Client: The target is an aspartate/glutamate racemase family protein from Chelonobacter oris, possibly just one domain of it: MKTIGVIGGMSPESTALYYSKINRGVNLYLGKNHSADLLLHSVDFETIVELQKNGEWVQAGQLLAQSAVMLEKMGADGLLLAA

The starting binder is a nanobody: QVQLVESGGGLVQAGGSLRLSCAVSGRTSSISSMGWFRQAPGKEREFVAGIYLRFGLTYVADSAKGRFTISRDNAKNSVYLQMDSLKPEDTALYYCAAITERGIIFERDADAYDYWGQGTQVTVSS

Modelled complex:
């Protein structure tokens, strides 16, 4: 079973929907009580909102890059941006 | 739709270097990530390296770490695989592949890739 990495928090509400859909999809595929092997980094939404408002796209990308590196090092076999 | 064309393969001595190129055409703005895969005779395709184009984030498989580097040239719509310190075990047909699903940063599973090139042969002699 592959470990799925997710970068979320943008928004927290949409990330909760992604979480539910990923787990439901895995369960529909595998049956029984199967769920996703999942690592989530939910960033602080206000940090992203302020960077976007100020047009600081390079800085927003750097924050997401840090999350991606962390999740890959923790064993994620694939990474998804839940935005 | 997206079209991918690999080039740069060939015969090289062990310890040598090659640079593979993947020229990308069509709806290039729809591509979120690109990857290089390889398939040796009798083996499964395996992930070699990947790049998330939006932020230039790169990932290299453990078997190639420290020896291979993936990069891109946005002006030429091309992705490259620099292969150094080549070993006979690197002999394989190398493919570039693309994911158009927005939001996928990185994927080792070949089944996630929507578009594939025809492949370029790399042969490393001892």
């Amino acid at each position: 079973m592959k470990t799925i990495g997710v970068i979320g928090g943008m928004s927290p509400e949409s990330t909760a929907l992604y979480y539910s859909k990923i787990n439901r999809g895995v369960n529909l595929y595998l049956g029984k009580n199967h769920s996703a092997d999942l690592l989530l980094h939910s960033v602080d939404f206000e940090t992203i909102v302020e960077l976007q408002k100020n047009g600081e796209w390079v800085q927003a990308g750097q924050l997401l890059a840090q999350s991606a590196v962390m999740l890959e090092k923790m064993g994620a076999d694939g990474l998804l941006l839940a935005a | 739709q997206v079209q991918l064309v690999e080039s740069g393969g060939g015969l090289v001595q062990a310890g040598g270097s090659l640079r593979l190129s993947c020229a990308v055409s069509g709806r290039t703005s729809s591509i979120s990530s690109m990857g290089w895969f390889r398939q040796a005779p009798g083996k499964e395709r395996e992930f070699v390296a990947g790049i998330y184009l939006r932020f230039g984030l790169t990932y290299v498989a453990d078997s190639a770490k420290g020896r291979f580097t993936i990069s891109r040239d946005n002006a030429k719509n091309s992705v490259y695989l620099q292969m150094d310190s080549l070993k006979p075990e690197d002999t394989a047909l190398y493919y570039c592949a693309a994911i158009t699903e927005r939001g996928i940063i990185f994927e080792r599973d070949a089944d996630a890739y929507d578009y594939w090139g025809q492949g370029t042969q790399v042969t490393v002699s001892s």

How does it sit on the target?

Consultant: Every structure and binding effect here is computed, not measured. Numbering runs sequentially along each chain, without an antibody scheme.

The binder's CDR3 loop lies along a target strand, with backbone hydrogen bonds from G103 to target L81 and from I105 and F106 to target L79. Beside these, binder E107 pairs with target K2, and binder R108 with target E72 and D77. In CDR2, F55 and L57 rest on a target helix, while Y59 meets target L79.

Client: What does R108Q do? Besides its salt bridges, the arginine hydrogen-bonds to the backbone of target A76.

Consultant: This candidate is a poorer predicted binder than the start. The model cannot place it reliably, so its contacts are unknown. Glutamine may be a weaker partner for that acidic patch.

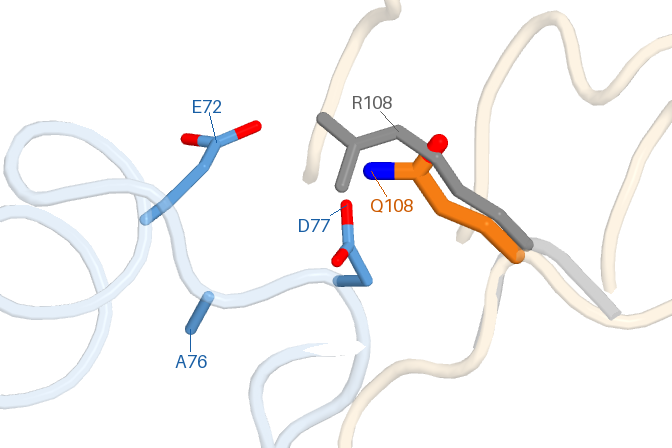
R108Q is shown near target E72, A76 and D77, with the old side chain gray, the new one orange and target residues blue. Throughout, dashed lines are the polar contacts of just the one model drawn; a bond that most other predictions lack is treated as absent in the text.

Client: And Y59F, where the binder's tyrosine leans on target L79?

Consultant: It comes out far ahead in the prediction and becomes the current lead. F59 keeps that contact and adds target E72, which binder F106 now touches too. Removing the hydroxyl probably lets the ring settle between the leucine and the carbon stretch of the glutamate.

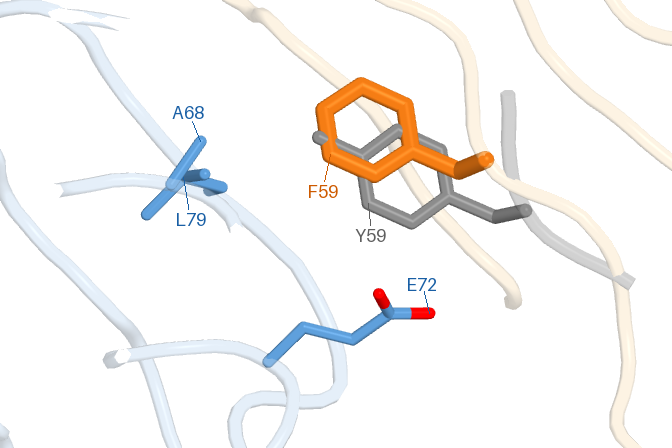
Y59F is shown with target A68, E72 and L79.

Client: Binder I104 only grazes target L79 and L80. What about I104L?

Consultant: That edit is expected to hurt. Leucine brushes the same residues just as lightly, so the contacts don't explain the difference.

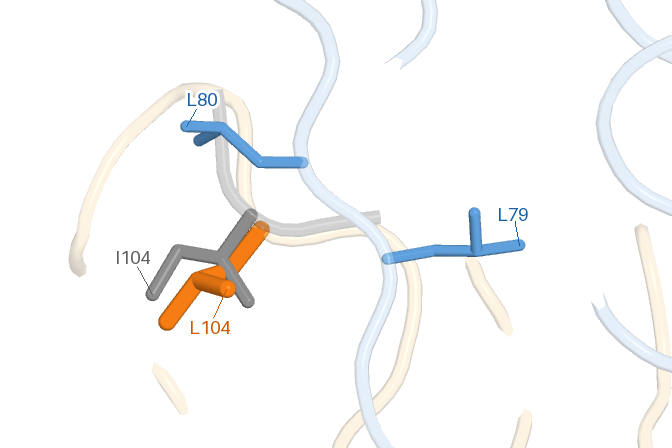
I104L appears beside target L79 and L80.

Client: How about F106Y? The phenylalanine lies against target E72, D77, G78 and L79.

Consultant: Predicted binding is about the same, and the current lead keeps F106. Tyrosine gives up the contact with target D77 but hydrogen-bonds to the backbone of A76, retaining the rest. The gain and loss may cancel.

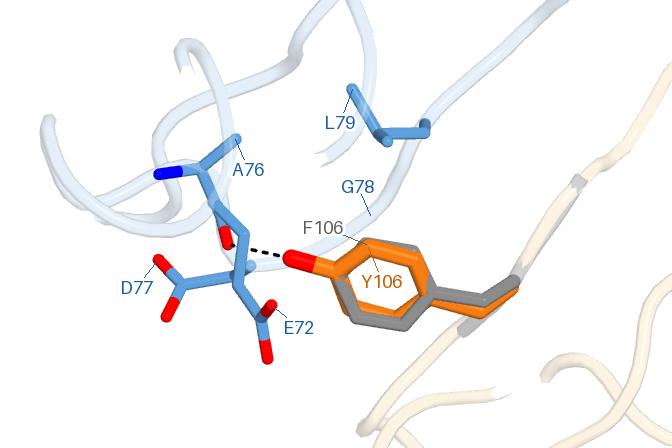
F106Y is shown among target E72, A76, D77, G78 and L79.

Client: What happens with R108G? In the current lead, the arginine forms salt bridges with target E72 and D77 and bonds to the backbone at A76 and D77.

Consultant: By the model, this candidate is far less likely to bind. Only the backbone hydrogen bond to target D77 survives. Glycine offers the acidic patch no side chain, and its flexibility may also loosen the loop.

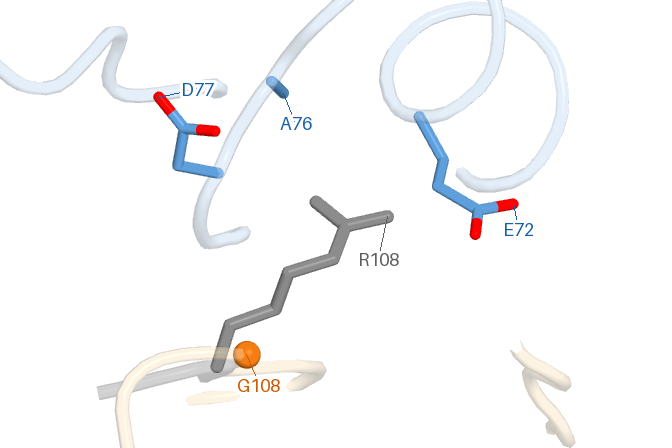
R108G is drawn with target E72, A76 and D77.

Client: Binder L57 rests on A65 of the target helix. How does L57R fare?

Consultant: It falls far behind in the prediction, with no dependable placement on the target. A plausible reason is that the largely nonpolar surface there cannot repay the cost of stripping water from a charged group.

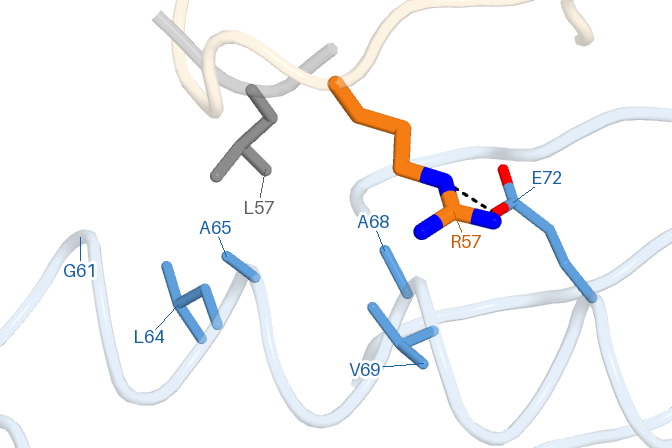
L57R is shown with target G61, L64, A65, A68, V69 and E72.

Client: What about E107M, at the glutamate that forms a salt bridge with target K2?

Consultant: It is a poorer predicted binder. Methionine loses the bridge and only skims target D77, and the binder shifts. Binder Y52 gains target L79, and binder I104 gains target I4 and G78. However, binder G103 loses its bond to target L81, and binder I105 its packing against target L79 and L81. The charge pair seems to help hold CDR3 in position along the strand.

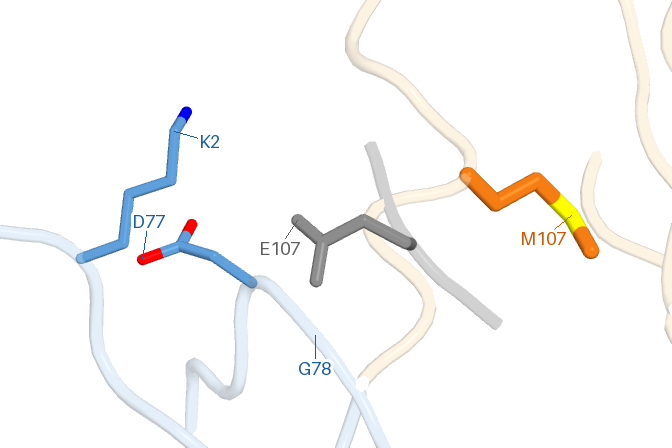
E107M appears with target K2, D77 and G78.

Client: And F106H, replacing the ring that covers target E72, D77, G78 and L79?

Consultant: That is expected to hurt badly. Histidine keeps the interactions with target L79 and hydrogen-bonds to E72, but no longer covers D77 or G78. Binder R108 loses its backbone bond to target D77, though binder I104 settles against target L80. A smaller, more polar ring probably fills this site poorly, despite its new bond.

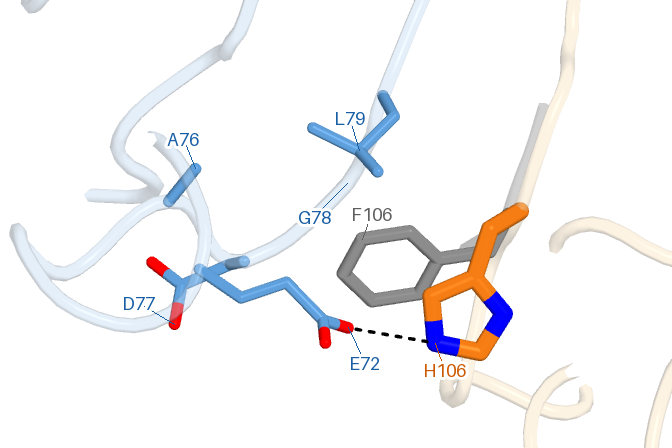
F106H is drawn among target E72, A76, D77, G78 and L79.

Client: Binder F59 sits against target E72 and L79. What does F59W do?

Consultant: It makes a much poorer predicted binder. Tryptophan touches the same residues, so the contacts alone give no explanation. Since tyrosine also trails phenylalanine, the site may have little room for anything beyond a plain phenyl ring.

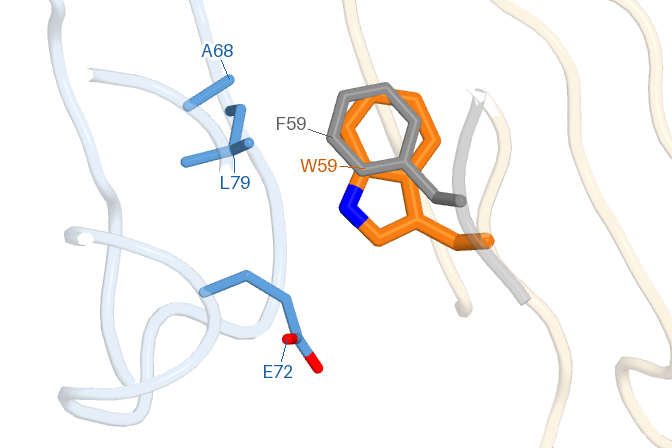
F59W is shown beside target A68, E72 and L79.

Client: How about R108K, given the arginine's links to target E72, A76 and D77?

Consultant: This candidate comes out ahead in the prediction, so the current lead is now Y59F+R108K. Lysine concentrates on target D77, with a salt bridge, close packing and the backbone bond, and lets go of E72 and A76. Apparently a good fit against the aspartate matters more than arginine's wider network.

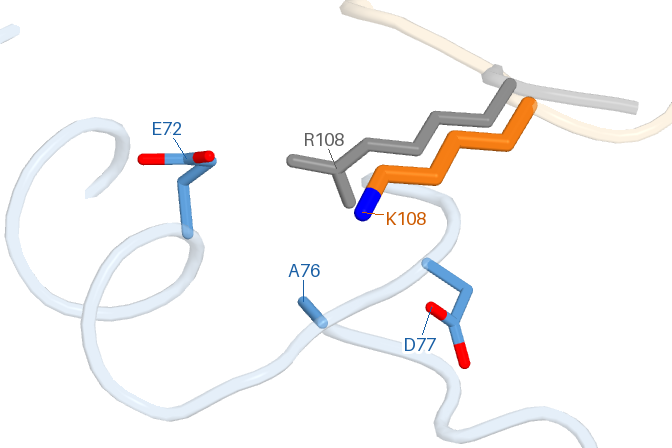
R108K appears with target E72, A76 and D77.

Client: What of L57K, at the leucine touching target A65?

Consultant: The model makes it less likely to bind. Lysine still lies on target A65, but binder K108 loses its salt bridge to target D77. That loss need not be the cause, since a charge on this nonpolar part of the helix could be costly in itself.

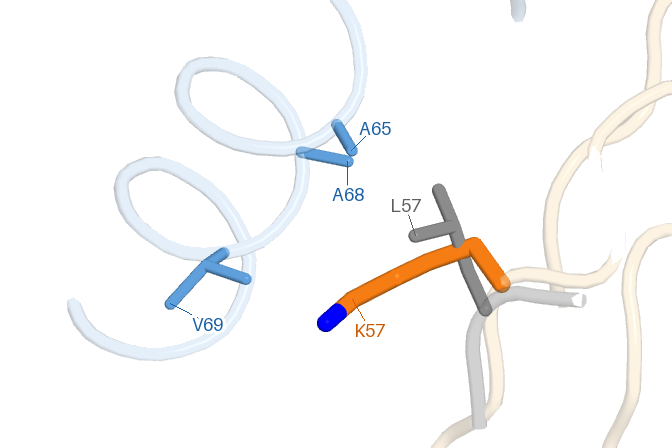
L57K is shown against target A65, A68 and V69.

Client: And L57R on the current lead, now that it carries K108? The leucine's partner is still target A65.

Consultant: It comes out behind in the prediction here too. Arginine makes only glancing contact with target A65 and V69, which supports the idea that this surface is ill suited to a positive side chain.

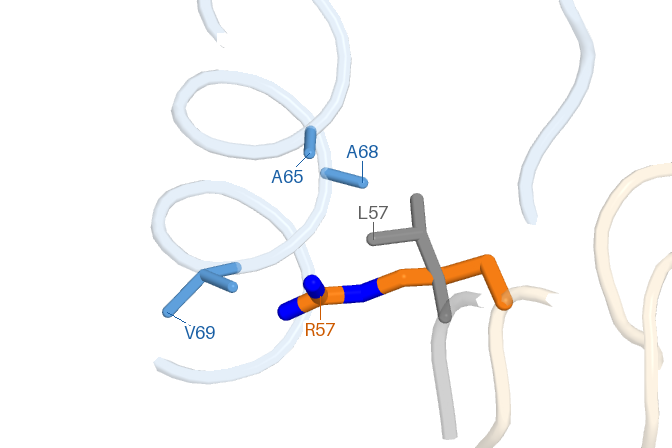
L57R is drawn beside target A65, A68 and V69.

Client: What does L57W make of that same contact with target A65?

Consultant: It is a better predicted binder, and the current lead becomes L57W+Y59F+R108K. Tryptophan spreads across target L64, A65 and A68. Binder F106 also gains target A76, while binder K108 loses its salt bridge to target D77. Alanines leave a helix face fairly flat, which probably suits a broad ring.

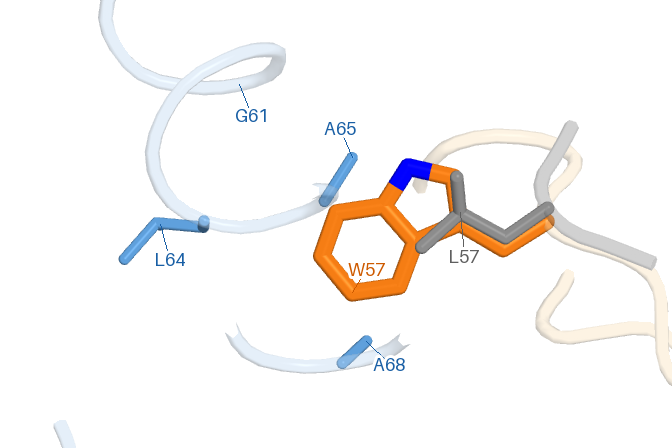
L57W is shown with target G61, L64, A65 and A68.

Client: Binder F106 now touches target E72 and the stretch from A76 to L79. How does F106M compare?

Consultant: The prediction is essentially level, so F106 stays. Methionine contacts target D77 and L79 and preserves the backbone bond. Elsewhere, binder F59 regains target L79, and binder K108 forms a salt bridge with target E72. Those gains may offset the narrower coverage, and a sizeable hydrophobic side chain seems to serve here even without a ring.

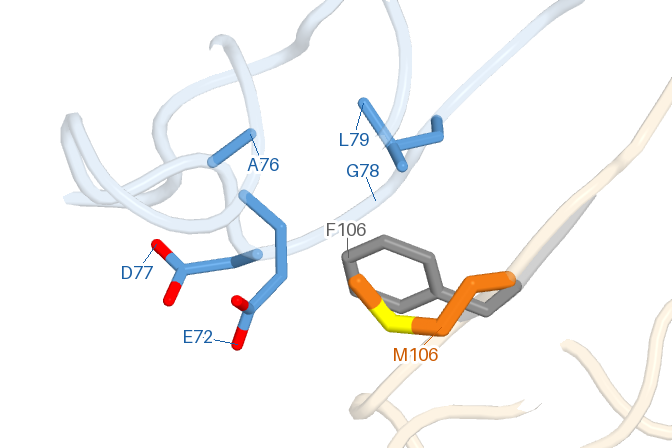
F106M appears among target E72, A76, D77, G78 and L79.

Client: What about K108H? The lysine now rests against target D77 and shares a backbone bond with it.

Consultant: By the model, it is about as likely to bind, and K108 is retained. Histidine makes the same contacts, and binder F59 picks up target A68. As histidine is mostly neutral, a full positive charge appears unnecessary in this setting.

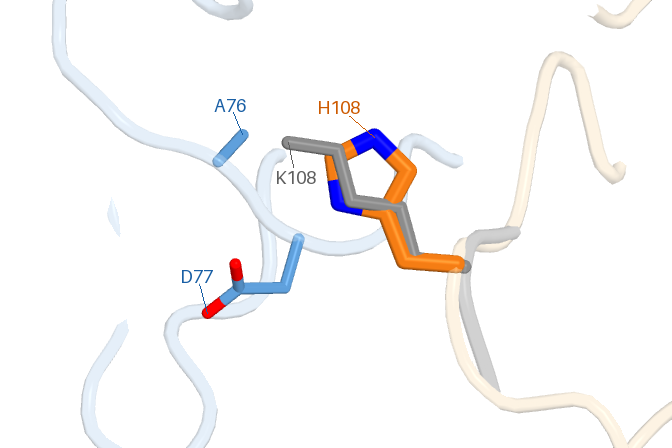
K108H is drawn with target A76 and D77.

Client: Binder G103 bonds through its backbone to target L81. What does G103A do?

Consultant: The edit is expected to hurt. The bond persists and binder I105 even gains target I7, so the contacts don't account for the result. Perhaps the loop needs a backbone shape that glycine adopts more easily.

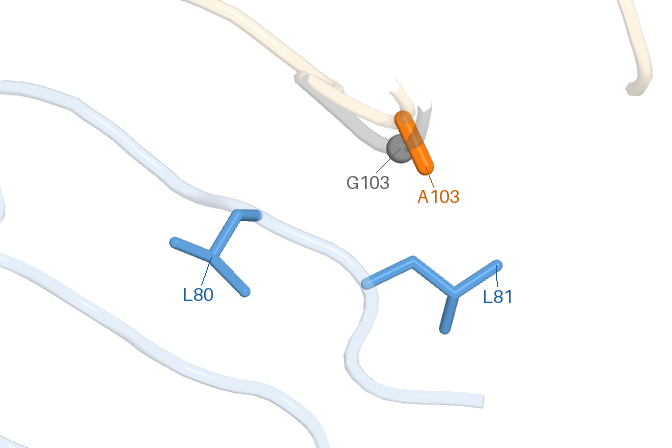
G103A is shown next to target L80 and L81.

Client: And Y52Q? In the current lead, that CDR2 tyrosine lies against target L81.

Consultant: This candidate is a poorer predicted binder. Glutamine finds no lasting contact with the target, although binder F59 gains target A68. The likely cost is the loss of a ring covering the target's leucine.

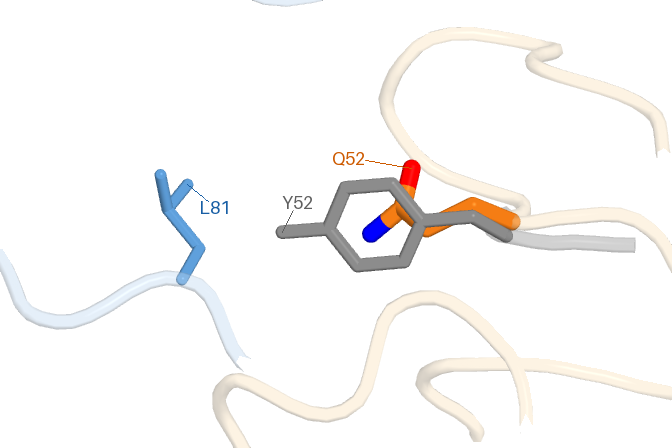
Y52Q appears beside target L81.

Client: How about F55Y? The binder's phenylalanine now only brushes target L81.

Consultant: Predicted binding hardly changes, so F55 remains. Tyrosine rests on target G61 to no evident benefit, suggesting that this position has room for a hydroxyl but gains little from it.

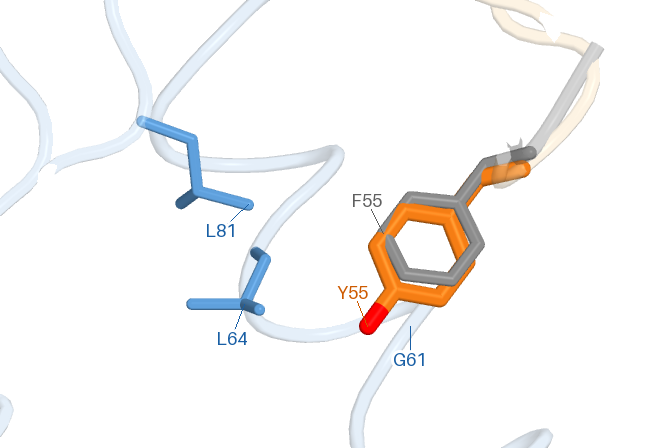
F55Y is shown with target G61, L64 and L81.

Client: Which design is best overall?

Consultant: L57W+Y59F+R108K is a far better predicted binder than the start, and its interface is modelled with confidence. Its sequence is: QVQLVESGGGLVQAGGSLRLSCAVSGRTSSISSMGWFRQAPGKEREFVAGIYLRFGWTFVADSAKGRFTISRDNAKNSVYLQMDSLKPEDTALYYCAAITERGIIFEKDADAYDYWGQGTQVTVSS

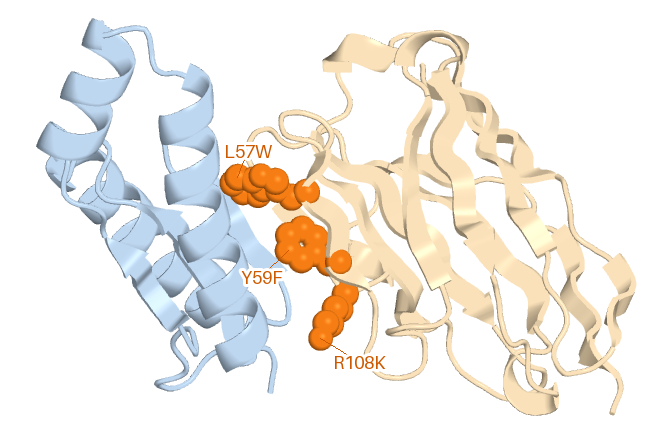
The whole final complex is shown with the target pale blue, the binder pale orange and the side chains of L57W+Y59F+R108K as orange spheres.

Client: So what does this target want from a binder?

Consultant: The predictions favor a CDR3 that pairs its backbone with the target from D77 to L81 and covers the strand's leucines with hydrophobic side chains. On the binder, that means keeping G103, I104 and I105, although no edit tests I105. Position 106 takes phenylalanine, tyrosine or methionine. E107 supplies an acidic partner for target K2, and lysine or histidine at binder position 108 fits against target D77.

In CDR2, they favor aromatic rings matched to their sites: Y52 on target L81, W57 across target L64, A65 and A68, and F59 against target E72. Y59F gives the largest predicted gain, while position 55 accepts phenylalanine or tyrosine. The binder's framework K65 also forms a salt bridge with target E72, though its contribution is untested.

The binder edits they disfavor are a positive charge at 57, tyrosine or tryptophan at 59, glutamine at 52, alanine at 103, leucine at 104, histidine at 106, methionine at 107, and glycine or glutamine at 108. On this surface, an added hydrogen bond or contact does not by itself improve predicted binding, and the fit of each side chain appears to matter more.